# Fitting a minibinder to a charged face of a DUF465 protein

An arginine stands where a loop turns into a helix, beside an aspartate of opposite charge. It marks one end of a site rich in arginine and lysine on the target, a bacterial DUF465 domain-containing protein. The binder, an 86-residue minibinder, faces this site mainly with its first and third helices. All structures and outcomes here are computed, and none comes from a binding experiment.

Target sequence: MDDEEAEREALERQLAELRAAHRALDARIARLEAEGVVDRLELQRLKKQKLALRDRIALLERYRLPDIIA

Starting binder, the first lead: SIYSAEEVMQVLKEDRELAASLVFRAKKGGKIKEAEALEKKFKEAADRAEKRIIEEGKANGQLFTSDQGDDILDELVNIIEEIDEL

Computed backbone of the complex, before any changes:
Amino acid sequence: MDDEEAEREALERQLAELRAAHRALDARIARLEAEGVVDRLELQRLKKQKLALRDRIALLERYRLPDIIA
Amino acid sequence: SIYSAEEVMQVLKEDRELAASLVFRAKKGGKIKEAEALEKKFKEAADRAEKRIIEEGKANGQLFTSDQGDDILDELVNIIEEIDEL
């Protein structure tokens, strides 16, 4: 396995981990909202963490794919 | 839950950091004027929220309920969403 292939595989693993974390956080937020007995400040913090994860995922996806100007 | 004024201030700091990141992304995406307008709107709202935390903390013994913290920070969440949508 050459260095470029190893770096690509590491990136894919990190992306998979971040995507899994995002899905878990999304499910936790949905569950808390459905229960209706949720600390409103904590819910805000979770939603902001989800935005941060999305941004991090989007950044890493750009490194995996070439920039293409439309 | 009960939060200290310091803990609510920490959430405000996190909001400032997130808004800055989203403004940077929007500017890199070509929405420079829009991002700058929302950045100004956010900074003004964040300054007001900071003052509220300080002043209400003096009146309430430095303890905030979750609802009180949410009320102080709600405008900031809305502006963050506006920046995010650019």

## Around the target's R40, Q44 and R45

What happens with E to I at position 14 and D to G at position 67? The binder's E14, in helix 1, forms a salt bridge with target R45, while its D67, in helix 3, only grazes target R40.

Prediction: Predicted affinity decreases, and the starting design remains the current lead. The mutant cannot be placed on the target with confidence, so its contacts offer no explanation, and neither edit can be singled out.

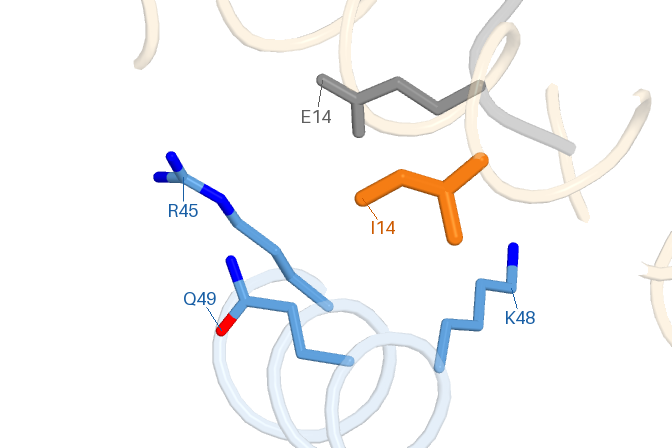
E to I at position 14, with the old side chain in gray, the new one in orange, and target R45, K48 and Q49 in blue. Each close-up shows one of several predicted models, with close polar atoms joined by dashes; a bond that most other predictions lack is treated as absent in the text.

What does D to A at position 70 do? This helix 3 aspartate lies against target R40, forms a salt bridge with it and hydrogen-bonds to target Q44.

Prediction: The edit is predicted to boost binding greatly, and the mutant becomes the current lead. A70 still rests on R40 and bonds to Q44 through its backbone, while the binder's D67 and D71 now form salt bridges with R40. The small side chain probably lets the arginine settle between these neighbouring acids.

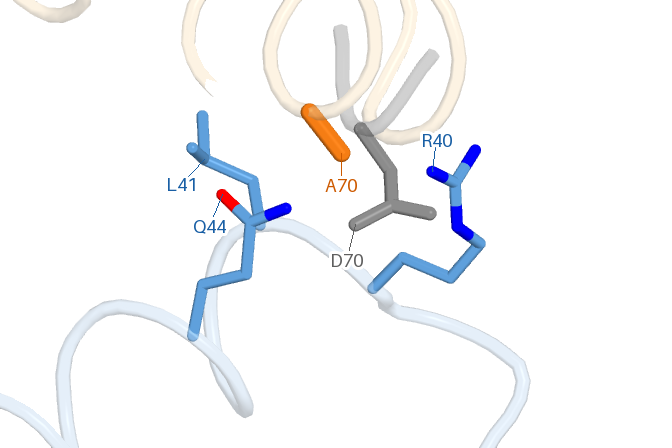
D to A at position 70, with target R40, L41 and Q44.

How does V to L at position 77 fare? The valine, in helix 3, sits against target Q44 and K48.

Prediction: Predicted affinity decreases, so the current lead stands. L77 touches Q44 but not K48, and the binder's V11 loses contact with target R45. In this background, the longer side chain may shift how the helices sit.

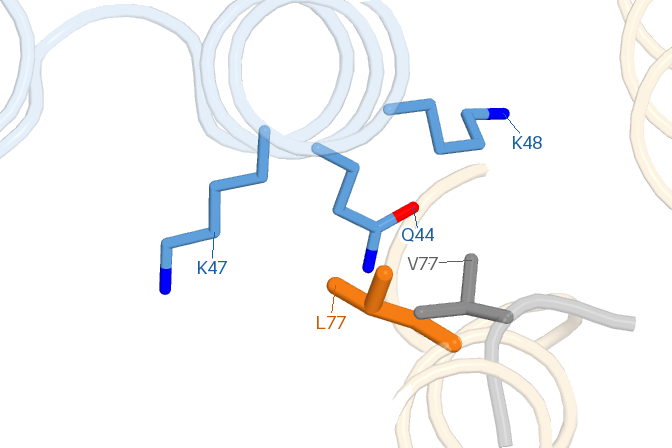
V to L at position 77, with target Q44, K47 and K48.

What about V to D at position 11 together with V to L at position 77? The binder's V11, in helix 1, leans on target R45, and its V77 on target Q44 and K48.

Prediction: Predicted affinity increases, and both edits are carried forward. D11 lies against R45 and forms a salt bridge with it, while L77 touches Q44 and K48. The binder's Y3 also reaches R45, and its E14 gives up pairing with that arginine. Since the leucine alone is unfavorable, the gain probably comes from D11, whose charge may hold R45 in place and help the interface accommodate L77.

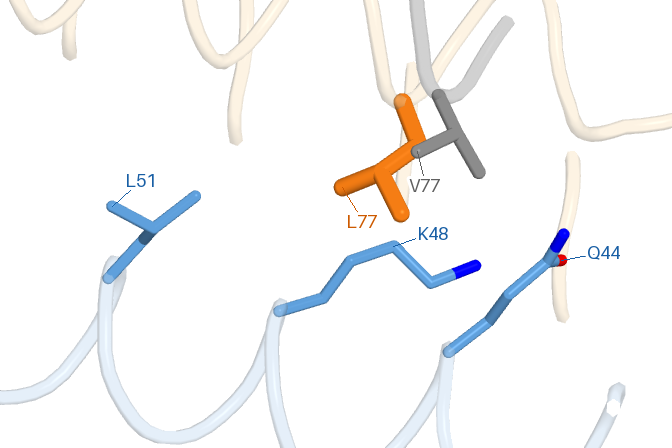
V to L at position 77, with target Q44, K48 and L51.

## Along the binder's first and third helices

What follows from R to W at position 25 with D to L at position 74? The binder's R25, in helix 1, contacts target A58 and makes a salt bridge to target D55. Its D74, in helix 3, just brushes target Q44.

Prediction: The pair is predicted to diminish binding and is dropped. W25 rests on target L59 instead, L74 remains at the fringe of Q44, and the binder's S21 loses its hydrogen bond to D55. Depriving D55 of polar partners is a plausible cause, though the edits are not tested separately.

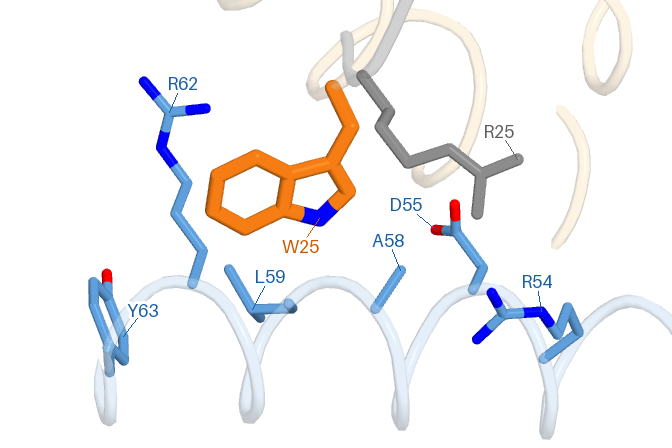
R to W at position 25, with target residues including D55, A58 and L59.

What is the effect of D to T at position 71? This helix 3 aspartate has a salt bridge to target R40.

Prediction: Predicted affinity holds about level, and the current lead keeps D71. The threonine hydrogen-bonds to R40. With the binder's D67 nearby, the arginine may not need a charge here.

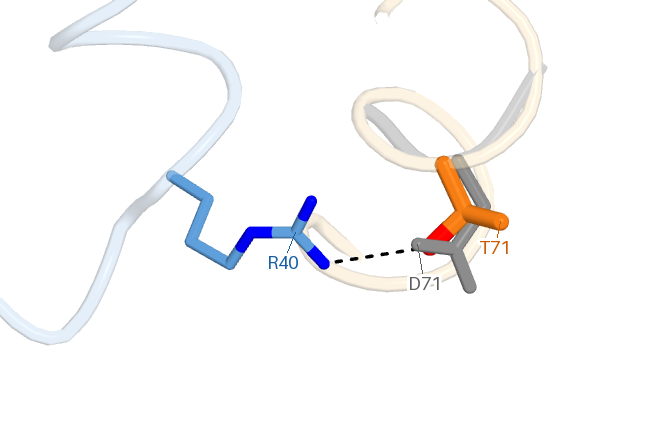
D to T at position 71, with target R40.

What does I to L at position 80 do? The isoleucine, in helix 3, makes only glancing contact with target L51.

Prediction: Predicted affinity increases, making this mutant the current lead. L80 settles against target K48, and the binder's D74 gains a hydrogen bond to target Q44. Leucine is the same size as isoleucine but branches farther from the backbone, which may fit the lysine's hydrocarbon stem better.

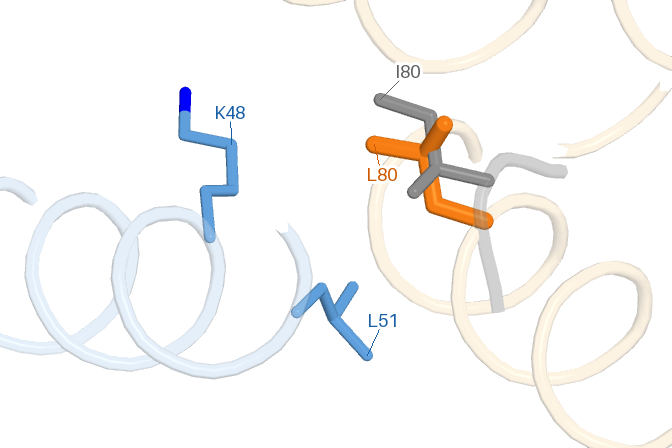
I to L at position 80, with target K48 and L51.

How does D to Q at position 74 compare? In the current lead, this aspartate hydrogen-bonds to target Q44.

Prediction: Modelled binding is essentially unchanged, and the edit is not kept. The new glutamine also bonds to Q44, suggesting that a neutral polar group serves as well as an acid.

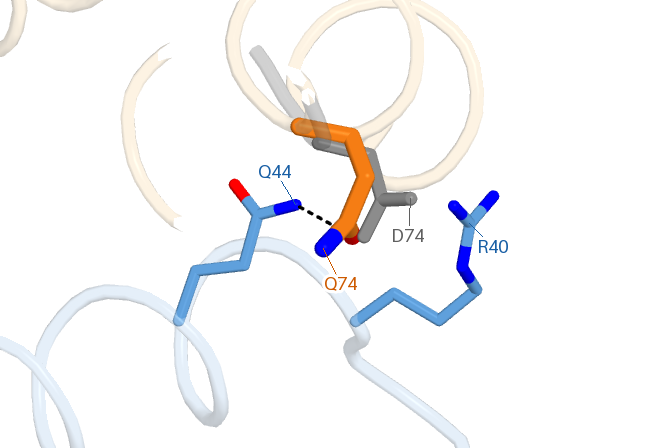
D to Q at position 74, with target R40 and Q44.

What happens with S to Y at position 21? This helix 1 serine offers a hydrogen bond to target D55.

Prediction: The edit is predicted to diminish binding, so serine stays. Y21 bonds to D55 and lies against it, but the binder's L18 parts from target L51 and A52, and its R25 from target A58. The bulky ring may prop helix 1 away from the surface.

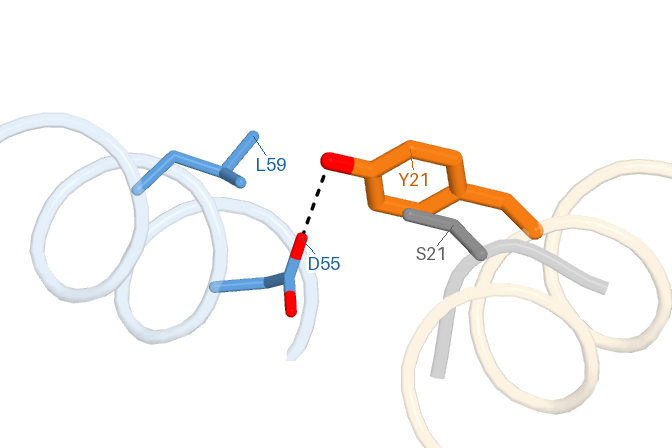
S to Y at position 21, with target D55 and L59.

## Near the target's D39 loop

What comes of S to L at position 66? This helix 3 serine nestles against target D39, hydrogen-bonding to it and to the backbone of target R40 and L41.

Prediction: Predicted affinity decreases, and the mutant is set aside. L66 still touches D39 but makes none of those bonds. The binder's S1 loses its bond to D39, Y3 its packing there, and D11 its packing against target R45. The serine hydroxyl probably anchors this end of the interface.

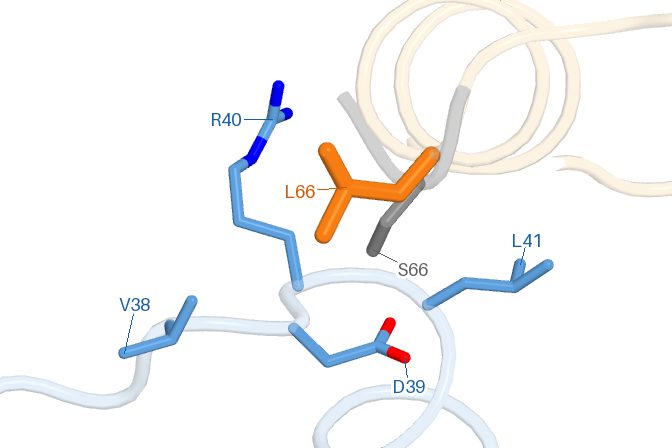
S to L at position 66, with target V38, D39, R40 and L41.

What about S to Y at position 66? The edit replaces the same serine, bonded to target D39 and the adjoining backbone.

Prediction: Tyrosine is also predicted to diminish binding, and S66 remains. The ring lies on target D39 and L41 without the serine's hydrogen bonds, and the binder's S1 and Y3 lose their hold on D39. A hydroxyl on so long a side chain apparently cannot reach the same spot.

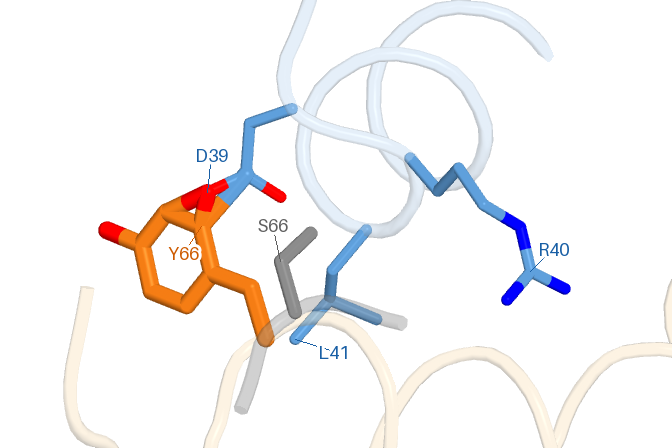
S to Y at position 66, with target D39, R40 and L41.

How do S to Y at position 1 and A to Q at position 70 fare together? The binder's S1, in a loop, hydrogen-bonds to target D39. Its A70 touches target R40 and makes a backbone bond to target Q44.

Prediction: Predicted affinity decreases, and neither edit is adopted. Y1 meets D39 without a hydrogen bond, while Q70 keeps the alanine's contacts. The binder's D71 loses its salt bridge to R40, and its L18 leaves target K48 and L51, although its R25 and D84 gain packing against target L59 and R54, respectively. Added bulk may tilt the binder, but either edit could be responsible.

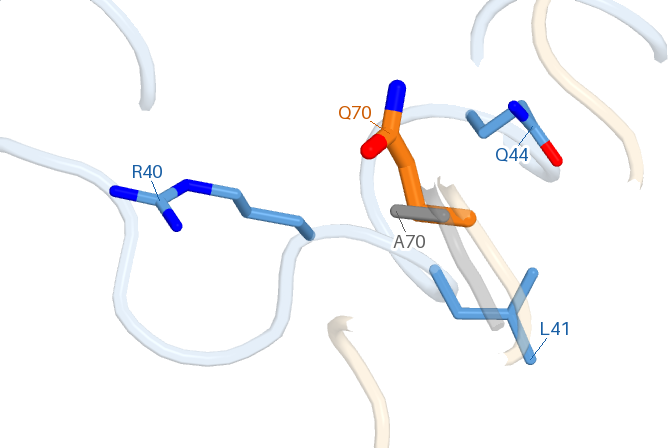
A to Q at position 70, with target R40, L41 and Q44.

What results from S to A at position 1 with L to M at position 73? The binder's S1 bonds to target D39, and its L73, in helix 3, skims target L41 and Q44.

Prediction: There is little change in predicted affinity, and the current lead stays. A1 hardly reaches D39, M73 rests on L41, and the binder's L18 loses contact with target K48. The gain and losses may cancel, or each may be minor.

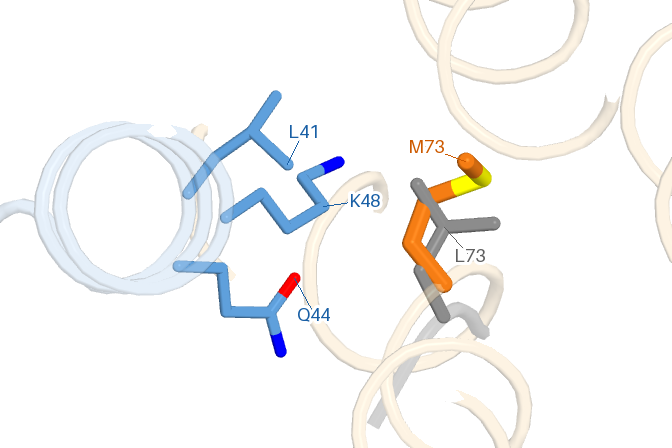
L to M at position 73, with target L41, Q44 and K48.

## The target's L51 and the edges of the site

What does L to R at position 22 do? This helix 1 leucine lies against target D55.

Prediction: The arginine is predicted to diminish binding and is not kept. R22 touches target L51 and forms a salt bridge with D55, but the binder's S21 loses its bond to D55, L18 its contact with L51, and R25 its contact with target A58. The binder's D84 also ends up near the like-charged D55. The new salt bridge seems to cost more in displaced contacts than it returns.

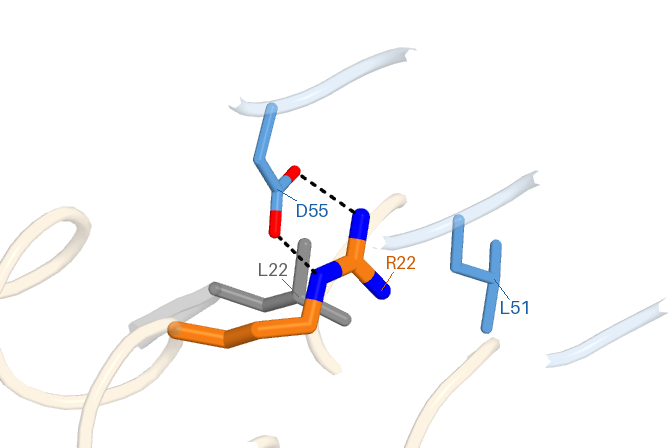
L to R at position 22, with target L51 and D55.

How does E to M at position 81 fare? This helix 3 glutamate is only just within reach of target K47 and L51.

Prediction: Predicted affinity stays much the same, so E81 is retained. The methionine settles on L51 while the binder's L18 comes off target K48, perhaps an even exchange of nonpolar contact.

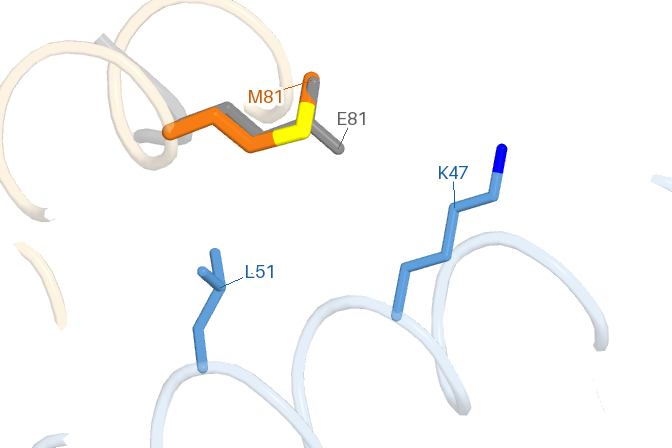
E to M at position 81, with target K47 and L51.

What follows from D to S at position 71? The aspartate pairs with the opposite charge of target R40.

Prediction: Expected binding hardly moves, and the current lead is unchanged. S71 has almost no contact with R40. Together with the threonine mutant, this suggests that the salt bridge from position 71 is dispensable.

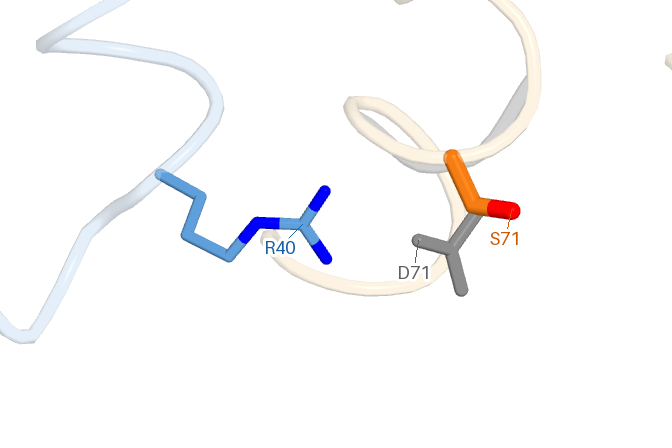
D to S at position 71, with target R40.

What is the effect of D to P at position 84? Near the end of helix 3, the aspartate contacts target L51 and forms a salt bridge with target R54.

Prediction: Predicted affinity decreases, and D84 stays. The proline finds no lasting contact. The binder's E85 takes over the pairing with R54 and its L86 reaches target A58, but its L18 and R25 lose L51 and A58, respectively. Proline cannot donate a backbone hydrogen bond and probably distorts the end of the helix.

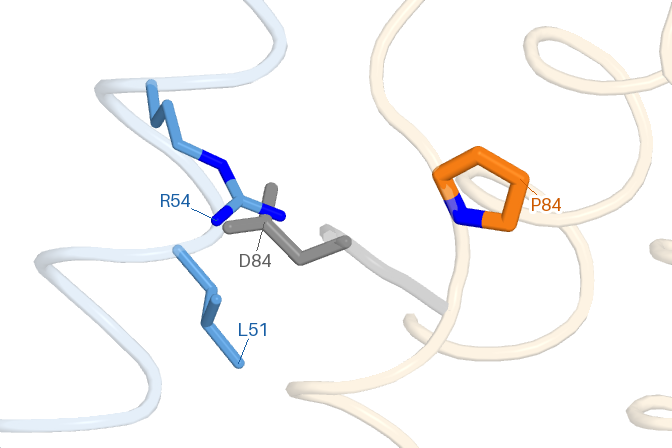
D to P at position 84, with target L51 and R54.

What happens with K to H at position 28 and D to L at position 67? The binder's K28, in helix 1, grazes target R62, and its D67 has a salt bridge to target R40.

Prediction: Predicted affinity is about the same, and neither edit is carried forward. H28 remains marginal to R62, and L67 lies along R40. The binder's S66 loses its bonds to target D39 and the R40 backbone, and its L18 leaves target K48. Packing on the arginine's stem may compensate, but the contacts do not fully explain why these losses are tolerated.

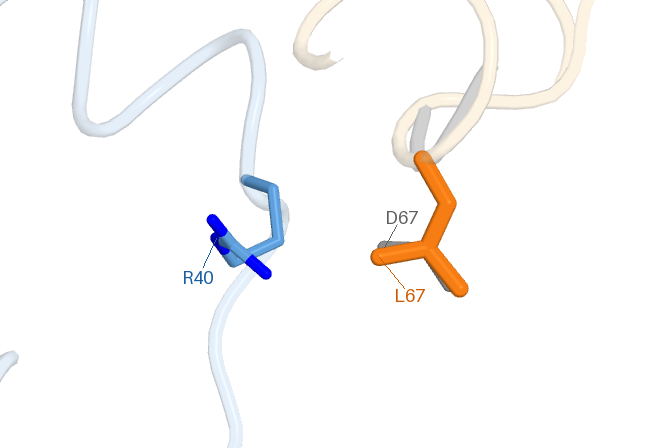
D to L at position 67, with target R40.

## The interface as a whole

The best design overall carries V to D at position 11, D to A at position 70, V to L at position 77 and I to L at position 80. Its predicted affinity is far higher than that of the start, and its interface is modelled with confidence.

Final binder: SIYSAEEVMQDLKEDRELAASLVFRAKKGGKIKEAEALEKKFKEAADRAEKRIIEEGKANGQLFTSDQGADILDELLNILEEIDEL

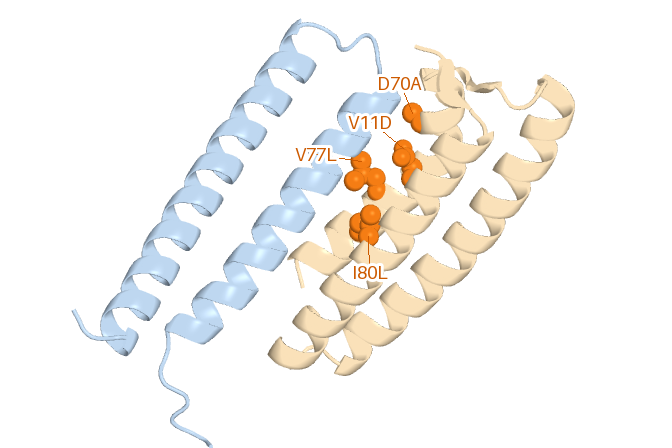
The whole final complex, with the target in pale blue, the binder in pale orange and the side chains that differ from the start as orange spheres.

What does this target want from a binder? The predictions favor acids facing its basic residues, with binder D11 opposite target R45, D15 opposite K48 and D84 opposite R54. At target R40, they prefer a small alanine at binder position 70 to an aspartate, and either flanking acid, at 67 or 71, can be replaced with little effect.

They also favor small hydrogen-bonding side chains at the target's aspartates: binder S66 at D39, supported by Y3, and binder S21 at D55, supported by the positive R25. Between these ends, binder leucines 18, 77 and 80 cover the target's helix from Q44 to A52, though L77 is favored only in company with D11.

The predictions argue against bulky side chains at binder positions 21 and 66, arginine at 22 and proline at 84. Each of these disturbs contacts beyond its own position, so a new contact is best judged together with those it displaces.